# Mutating a minibinder against an IS200/IS605 family transposase

## The starting design and how it sat

The starting design was a 65-residue minibinder, a four-stranded sheet followed by a helix. Its target was an IS200/IS605 family transposase from Acidobacteriota, possibly a single domain of that protein.

Target sequence: MRKPGTAVPGRRAAGTSPAGTAPMAHKYPNVLIHLVFSTKQRRDLIPVQLHAMLWKYLAGIGRNHKIPVFCAGGTSNHVHLLIALPSDVTVAKAVQVLKANSSRWIGEHGIAFAWQEGYGAFSVSASNVAIVRHYIEHQAEHHAKRSYEDEFVTLLRKTGVEFEPDQVFG

Starting binder: MKVLKEKKLMFKNGYIIIKEYENNIFEVIVVNLDTGEEERGIYGLDLDDEDARKLLRAFRRLISQ

Every structure and every change in binding came from prediction, with nothing measured.

The binder's fourth strand paired with a target strand, its Arg40, Ile42 and Gly44 making backbone hydrogen bonds to target Ser123, Ala121 and Tyr119. Binder Val28, Val30, Tyr43, Leu55 and Phe59 covered a hydrophobic face built around target Tyr148, Phe152, Leu155 and Leu156. On one side, binder Asp49 and Asp51 formed salt bridges with target Arg42. On the other, binder Asn13 and Asn32 hydrogen-bonded to the target backbone between Thr159 and Glu162.

Each mutant was made from, and compared with, the best design so far, called the reference. All mutations were in the binder.

## The fourth strand and the helix

Predicted affinity following Glu39 to Asn, with the starting design as reference, increased greatly. On the fourth strand, the glutamate had formed a salt bridge with target Lys158 and lain against Leu155 and Thr159. The asparagine still touched Lys158 and hydrogen-bonded to Thr159, which binder Glu37 now reached too. A short, neutral hydrogen-bonding group apparently suited this spot better than a charge. This mutant became the reference.

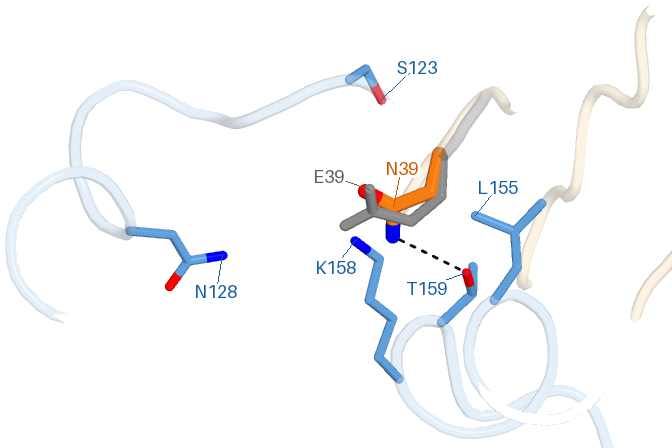
Glu39 to Asn, with the old side chain in gray, the new one in orange, and target residues including Leu155, Lys158 and Thr159 in blue. In every panel, a dashed line is a polar contact in that particular model; only those that persist from model to model count as bonds in the text.

Binding was evaluated for Ile42 to Asp with Asp51 to Glu, which hurt it badly in the prediction. Binder Asp42 kept the strand pairing and added a hydrogen bond to target Tyr119, but placed a charge against hydrophobic Val91. In the helix, Glu51 lost the aspartate's salt bridges to target Arg42 and Lys145 and its hydrogen bond to the Tyr148 backbone. Either mutation could have been responsible.

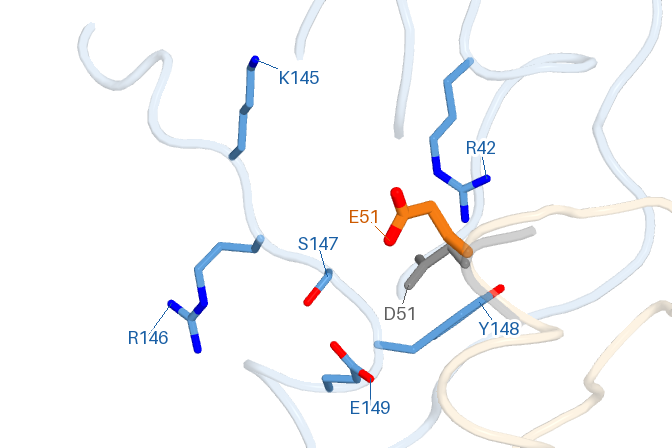
Asp51 to Glu, beside target Arg42, Lys145 and Tyr148.

## The hydrophobic face

Grafting Val30 to Phe and Ile42 to Val onto the reference greatly loosened its predicted grip. No reliable bound structure emerged. Val30, on the third strand, had nestled among target Leu155, Leu156, Thr159 and Val161, where a ring may not have fitted. Shortening Ile42 may also have weakened its contact with target Val91.

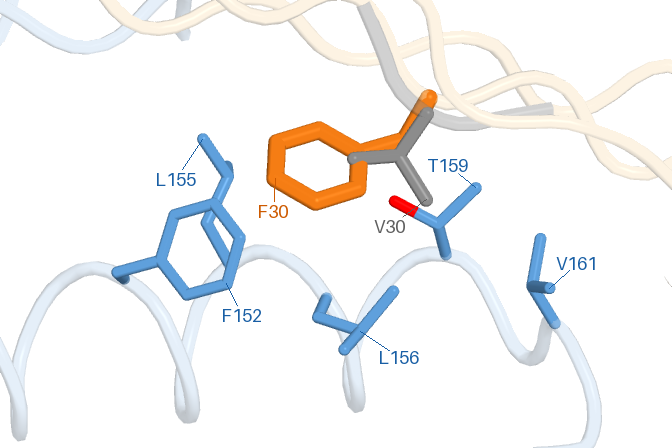
Val30 to Phe, among target Leu155, Leu156, Thr159 and Val161.

The modelled grip of the mutant carrying Tyr43 to Phe and Phe59 to Ala loosened sharply, and its placement was uncertain. Tyr43 on the fourth strand and Phe59 in the helix had both rested on target Phe152, with Tyr43 also reaching Phe122 and Tyr148. Removing a whole ring seemed likelier to matter than removing a hydroxyl, but the effects were not separated.

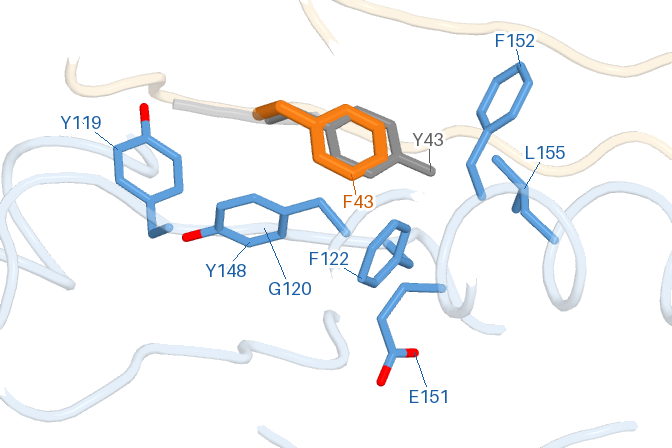
Tyr43 to Phe, near target Phe122, Tyr148 and Phe152.

Computed affinity following Asn13 to Leu and Val28 to Leu fell far below that of the reference, with no dependable model of the complex. A leucine side chain could not replace the hydrogen bonds from loop residue Asn13 to the backbone of target Gly160 and Glu162. The extra bulk at position 28, on the third strand, may also have crowded target Phe152 and Leu155.

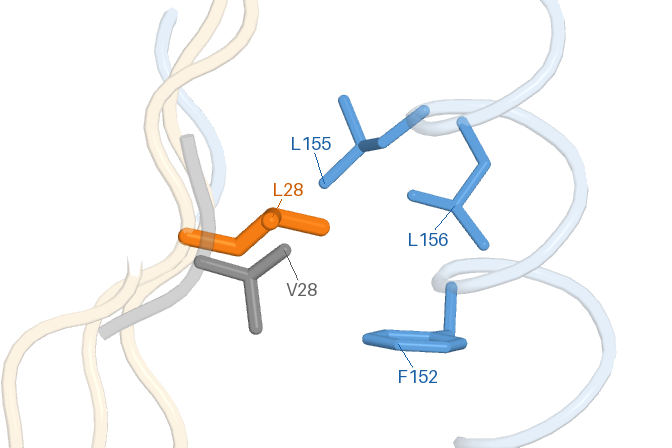
Val28 to Leu, facing target Phe152, Leu155 and Leu156.

Binding was computed for Lys12 to Arg with Val30 to Trp, which hurt it severely and left the binder's position unresolved. Loop residue Lys12 had only grazed target Glu162, and arginine preserved its charge. Suspicion therefore fell on tryptophan, another aromatic ring in the space that valine had occupied.

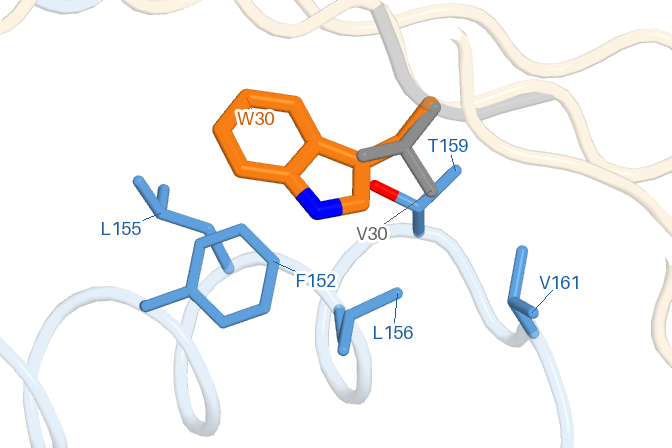
Val30 to Trp, with target Leu155, Leu156, Thr159 and Val161.

## The helix and the sheet

Adding Arg40 to Leu and Asp51 to Ser to the reference loosened its predicted grip. Position 40 kept its hydrogen bonds to target Ser123, since these used the binder's backbone. Ser51 still touched target Ser147 and bonded to the Tyr148 backbone, but the salt bridges to Arg42 and Lys145 were gone, a plausible source of the loss.

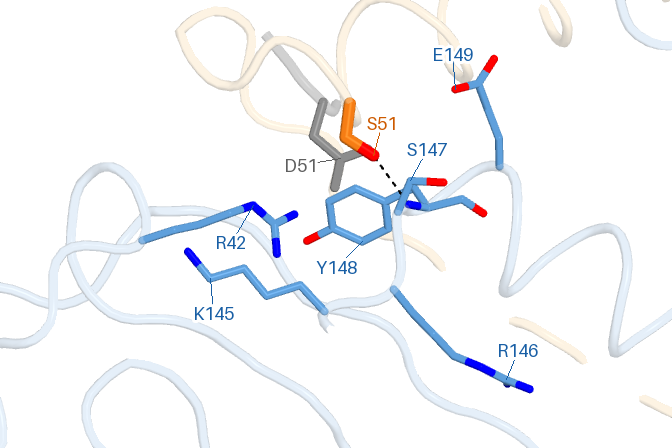
Asp51 to Ser, near target Arg42, Ser147 and Tyr148.

With Ile16 to Met and Tyr43 to Thr, the expected grip loosened greatly, and no trustworthy arrangement was found. Ile16, on the second strand, had only skimmed target Phe152 and Leu156. Threonine was probably too small to span target Phe122, Tyr148 and Phe152 as tyrosine had, although methionine may have contributed.

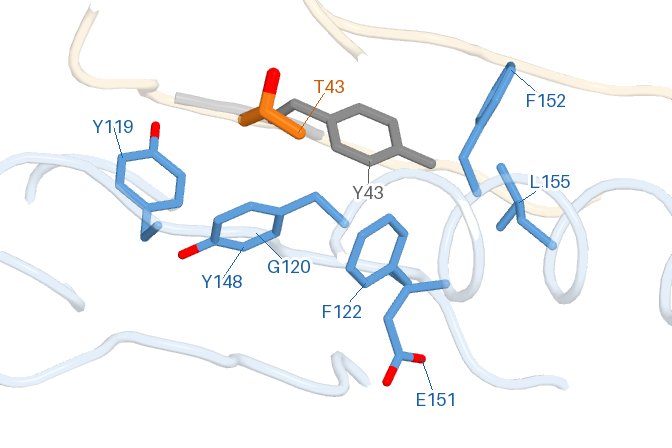
Tyr43 to Thr, with target Phe122, Tyr148 and Phe152.

Predicted affinity following Asn32 to Glu and Phe59 to Asn decreased steeply. The new contacts could not be established. On the third strand, Asn32 had bonded to the backbone of target Thr159 and Gly160, and glutamate lacked its amide donor. Asn59 meanwhile replaced the ring against target Phe152 with a small polar group. Either change could have been costly.

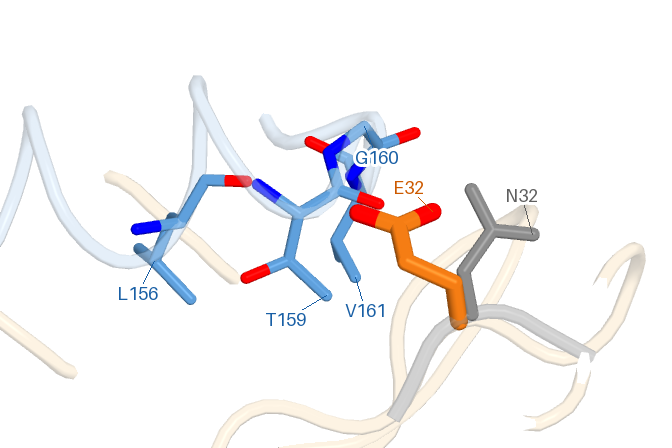
Asn32 to Glu, overlaid on the reference pose near target Thr159, Gly160 and Val161.

Binding was modelled for Asp51 to Phe alone, which hurt it greatly. The ring only brushed target Glu149, and the aspartate's links to Arg42, Lys145, Ser147 and Tyr148 disappeared. Binder Val28 also lost contact with target Leu155. A hydrophobic group seemed poorly matched to this positively charged patch.

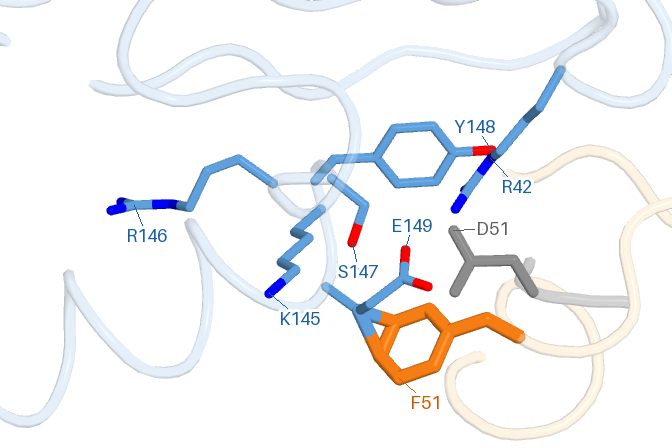
Asp51 to Phe, with target Arg42, Lys145, Tyr148 and Glu149.

Grafting Gly41 to Met and Asp51 to Trp onto the reference left its computed grip far looser. Where glycine on the fourth strand had made little contact, Met41 reached target Phe122, Phe152, Leu155 and Leu156, while binder Val28 and Val30 lost touch with Leu155. Trp51 lay against target Arg42 and Lys145 through Ser147, with a backbone hydrogen bond to Tyr148 but no salt bridge. The added packing apparently did not repay what was lost.

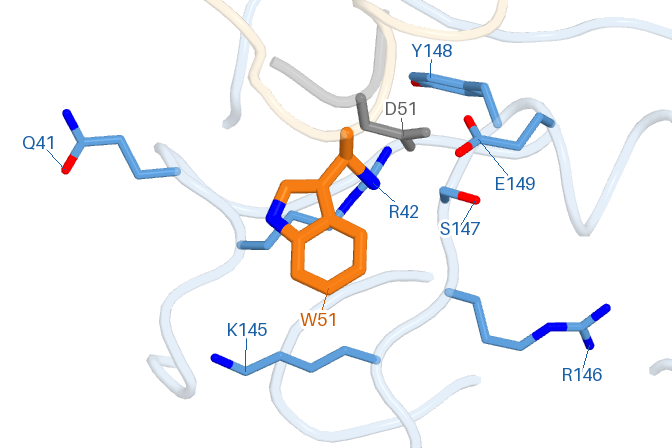
Asp51 to Trp, beside target Arg42, Lys145, Arg146 and Ser147.

The predicted grip of the mutant combining Val30 to Ile and Gly44 to His loosened. Ile30 kept all of valine's partners, and His44 kept the strand pairing while touching target Gly118 and Tyr119, so the local contacts did not explain the result. Shifts elsewhere may have mattered: despite some new packing, binder Val28 left target Leu155, and binder Asn32 lost its hydrogen bond to target Gly160.

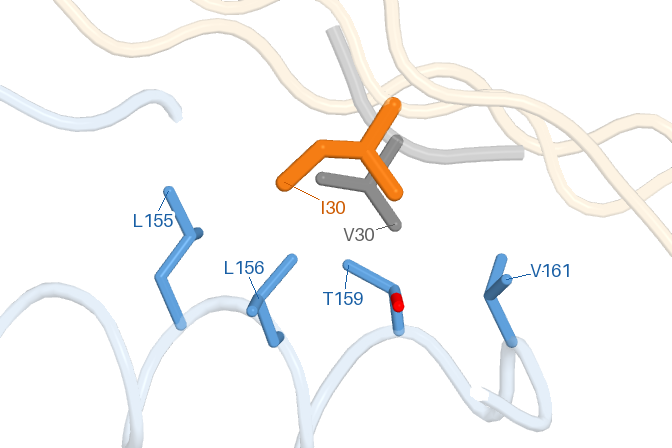
Val30 to Ile, among target Leu155, Leu156, Thr159 and Val161.

Expected affinity following Asp51 to Glu and Phe59 to Ala dropped sharply, and the binder could not be placed reliably. These helix mutations lengthened the acid facing target Arg42 and removed the ring facing target Phe152. Each had appeared in an earlier, much weaker mutant, but neither was tested alone.

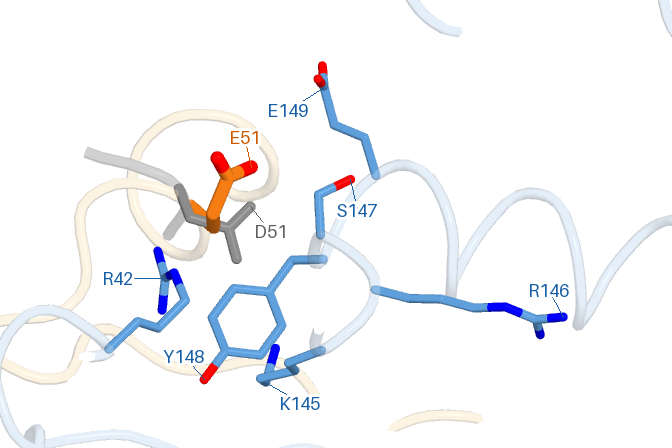
Asp51 to Glu, overlaid on the reference pose near target Arg42, Lys145 and Tyr148.

## The polar edges

Binding was evaluated for Asp49 to Tyr, which was predicted to hurt it severely. This loop aspartate had formed a salt bridge with target Arg42 and touched Gln116. The mutant gave no credible bound structure, so the cause could have been the lost charge, the added bulk or both.

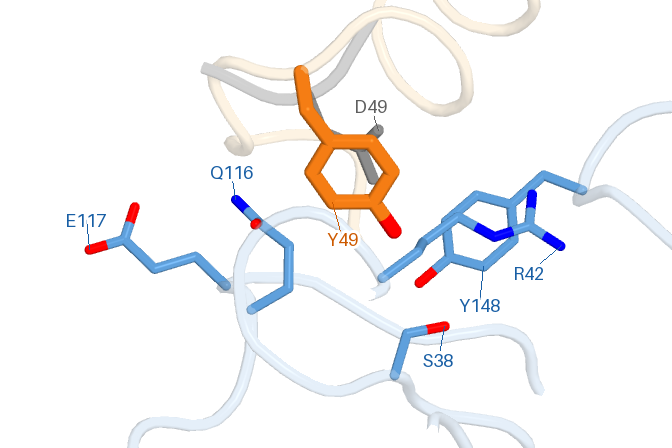
Asp49 to Tyr, near target Arg42, Gln116 and Glu117.

Introducing Asn32 to Gln into the reference greatly loosened its modelled grip and left the binding geometry in doubt. Glutamine retained the amide but carried it one methylene farther out. This suggested that hydrogen bonding to the backbone of target Thr159 and Gly160 depended on asparagine's exact reach.

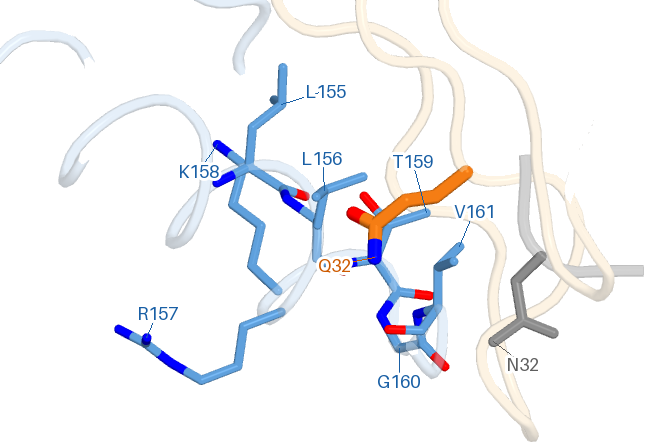
Asn32 to Gln, overlaid on the reference pose beside target Thr159, Gly160 and Val161.

The computed grip of the Asp51 to Asn mutant loosened greatly. Asparagine kept only the contact with target Ser147, losing the salt bridges and the hydrogen bond to the Tyr148 backbone. Because the old and new side chains were nearly the same shape, this was the clearest sign that the negative charge mattered.

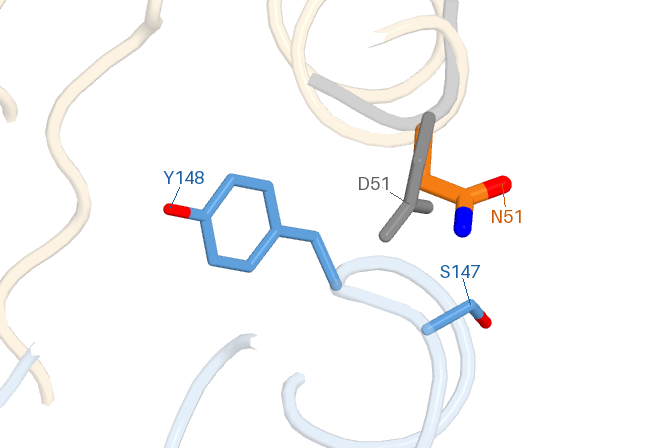
Asp51 to Asn, with the old binder overlaid on the new pose beside target Ser147 and Tyr148.

## The aromatic contacts

Predicted affinity following Phe11 to Tyr decreased relative to the reference. On the first strand, phenylalanine had lain against target Val161, Phe163, Gln167 and Val168. Tyrosine kept Val161 and Phe163 but lost the others, perhaps because the ring shifted to accommodate its hydroxyl in a largely nonpolar site.

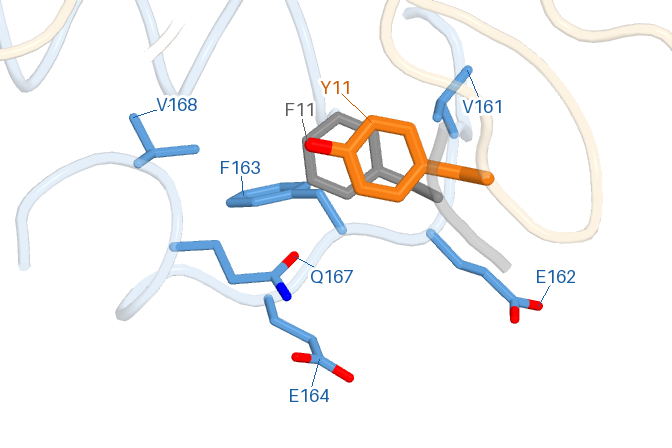
Phe11 to Tyr, among target Val161, Phe163, Gln167 and Val168.

Binding was computed for Tyr43 to Trp with Lys54 to Arg, which helped it greatly. Trp43 retained target Phe122, Tyr148 and Phe152, extended to Leu155 and Glu151, and hydrogen-bonded to Glu151. The indole offered both a broader surface and an NH donor. In the helix, Arg54 formed a salt bridge with target Glu149, which lysine had merely touched. Binder Leu62 also reached target Phe152, while binder Asp51 gave up its salt bridge to target Lys145. Both mutations plausibly contributed, and both were kept.

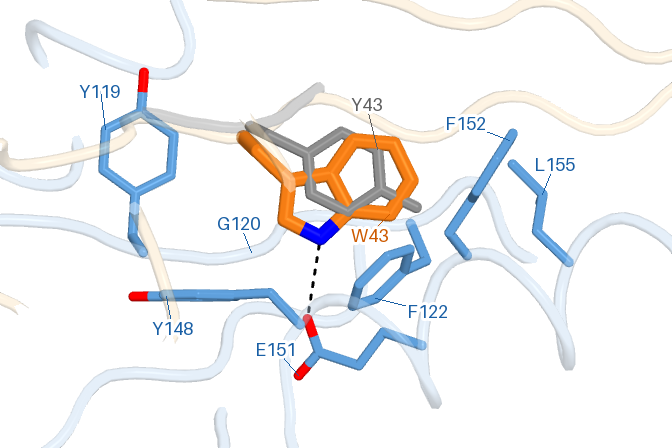
Tyr43 to Trp, among target Phe122, Tyr148, Glu151, Phe152 and Leu155.

## The whole interface

The best design carried Glu39 to Asn, Tyr43 to Trp and Lys54 to Arg. It was predicted to bind far better than the starting design, and its interface was modelled with confidence.

Final binder: MKVLKEKKLMFKNGYIIIKEYENNIFEVIVVNLDTGEENRGIWGLDLDDEDARRLLRAFRRLISQ

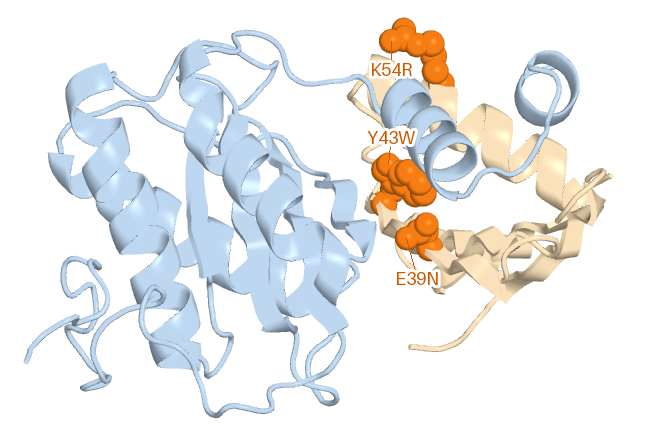
The final complex, with the target in pale blue, the binder in pale orange, and binder Asn39, Trp43 and Arg54 as orange spheres.

The predictions favored a binder that paired an edge strand with target Tyr119 through Ser123 and closely covered the hydrophobic face around target Phe152. That cover came from tryptophan at binder position 43, phenylalanines at 11 and 59, and small valines at 28 and 30. Mutants that enlarged those valines, shrank 43 or 59, or replaced Gly41 or Gly44 all fared worse, although each carried a second mutation. Even an added hydroxyl at position 11 was disfavored.

Around that face, the predictions favored precisely sized polar side chains: aspartates at binder positions 49 and 51 for target Arg42, asparagines at 32 and 39 near target Thr159, and, alongside Trp43, arginine at 54 for target Glu149. Binder Asn13 also held the target backbone in the best design. The clearest changes to avoid were replacing either aspartate with an uncharged residue and lengthening Asn32.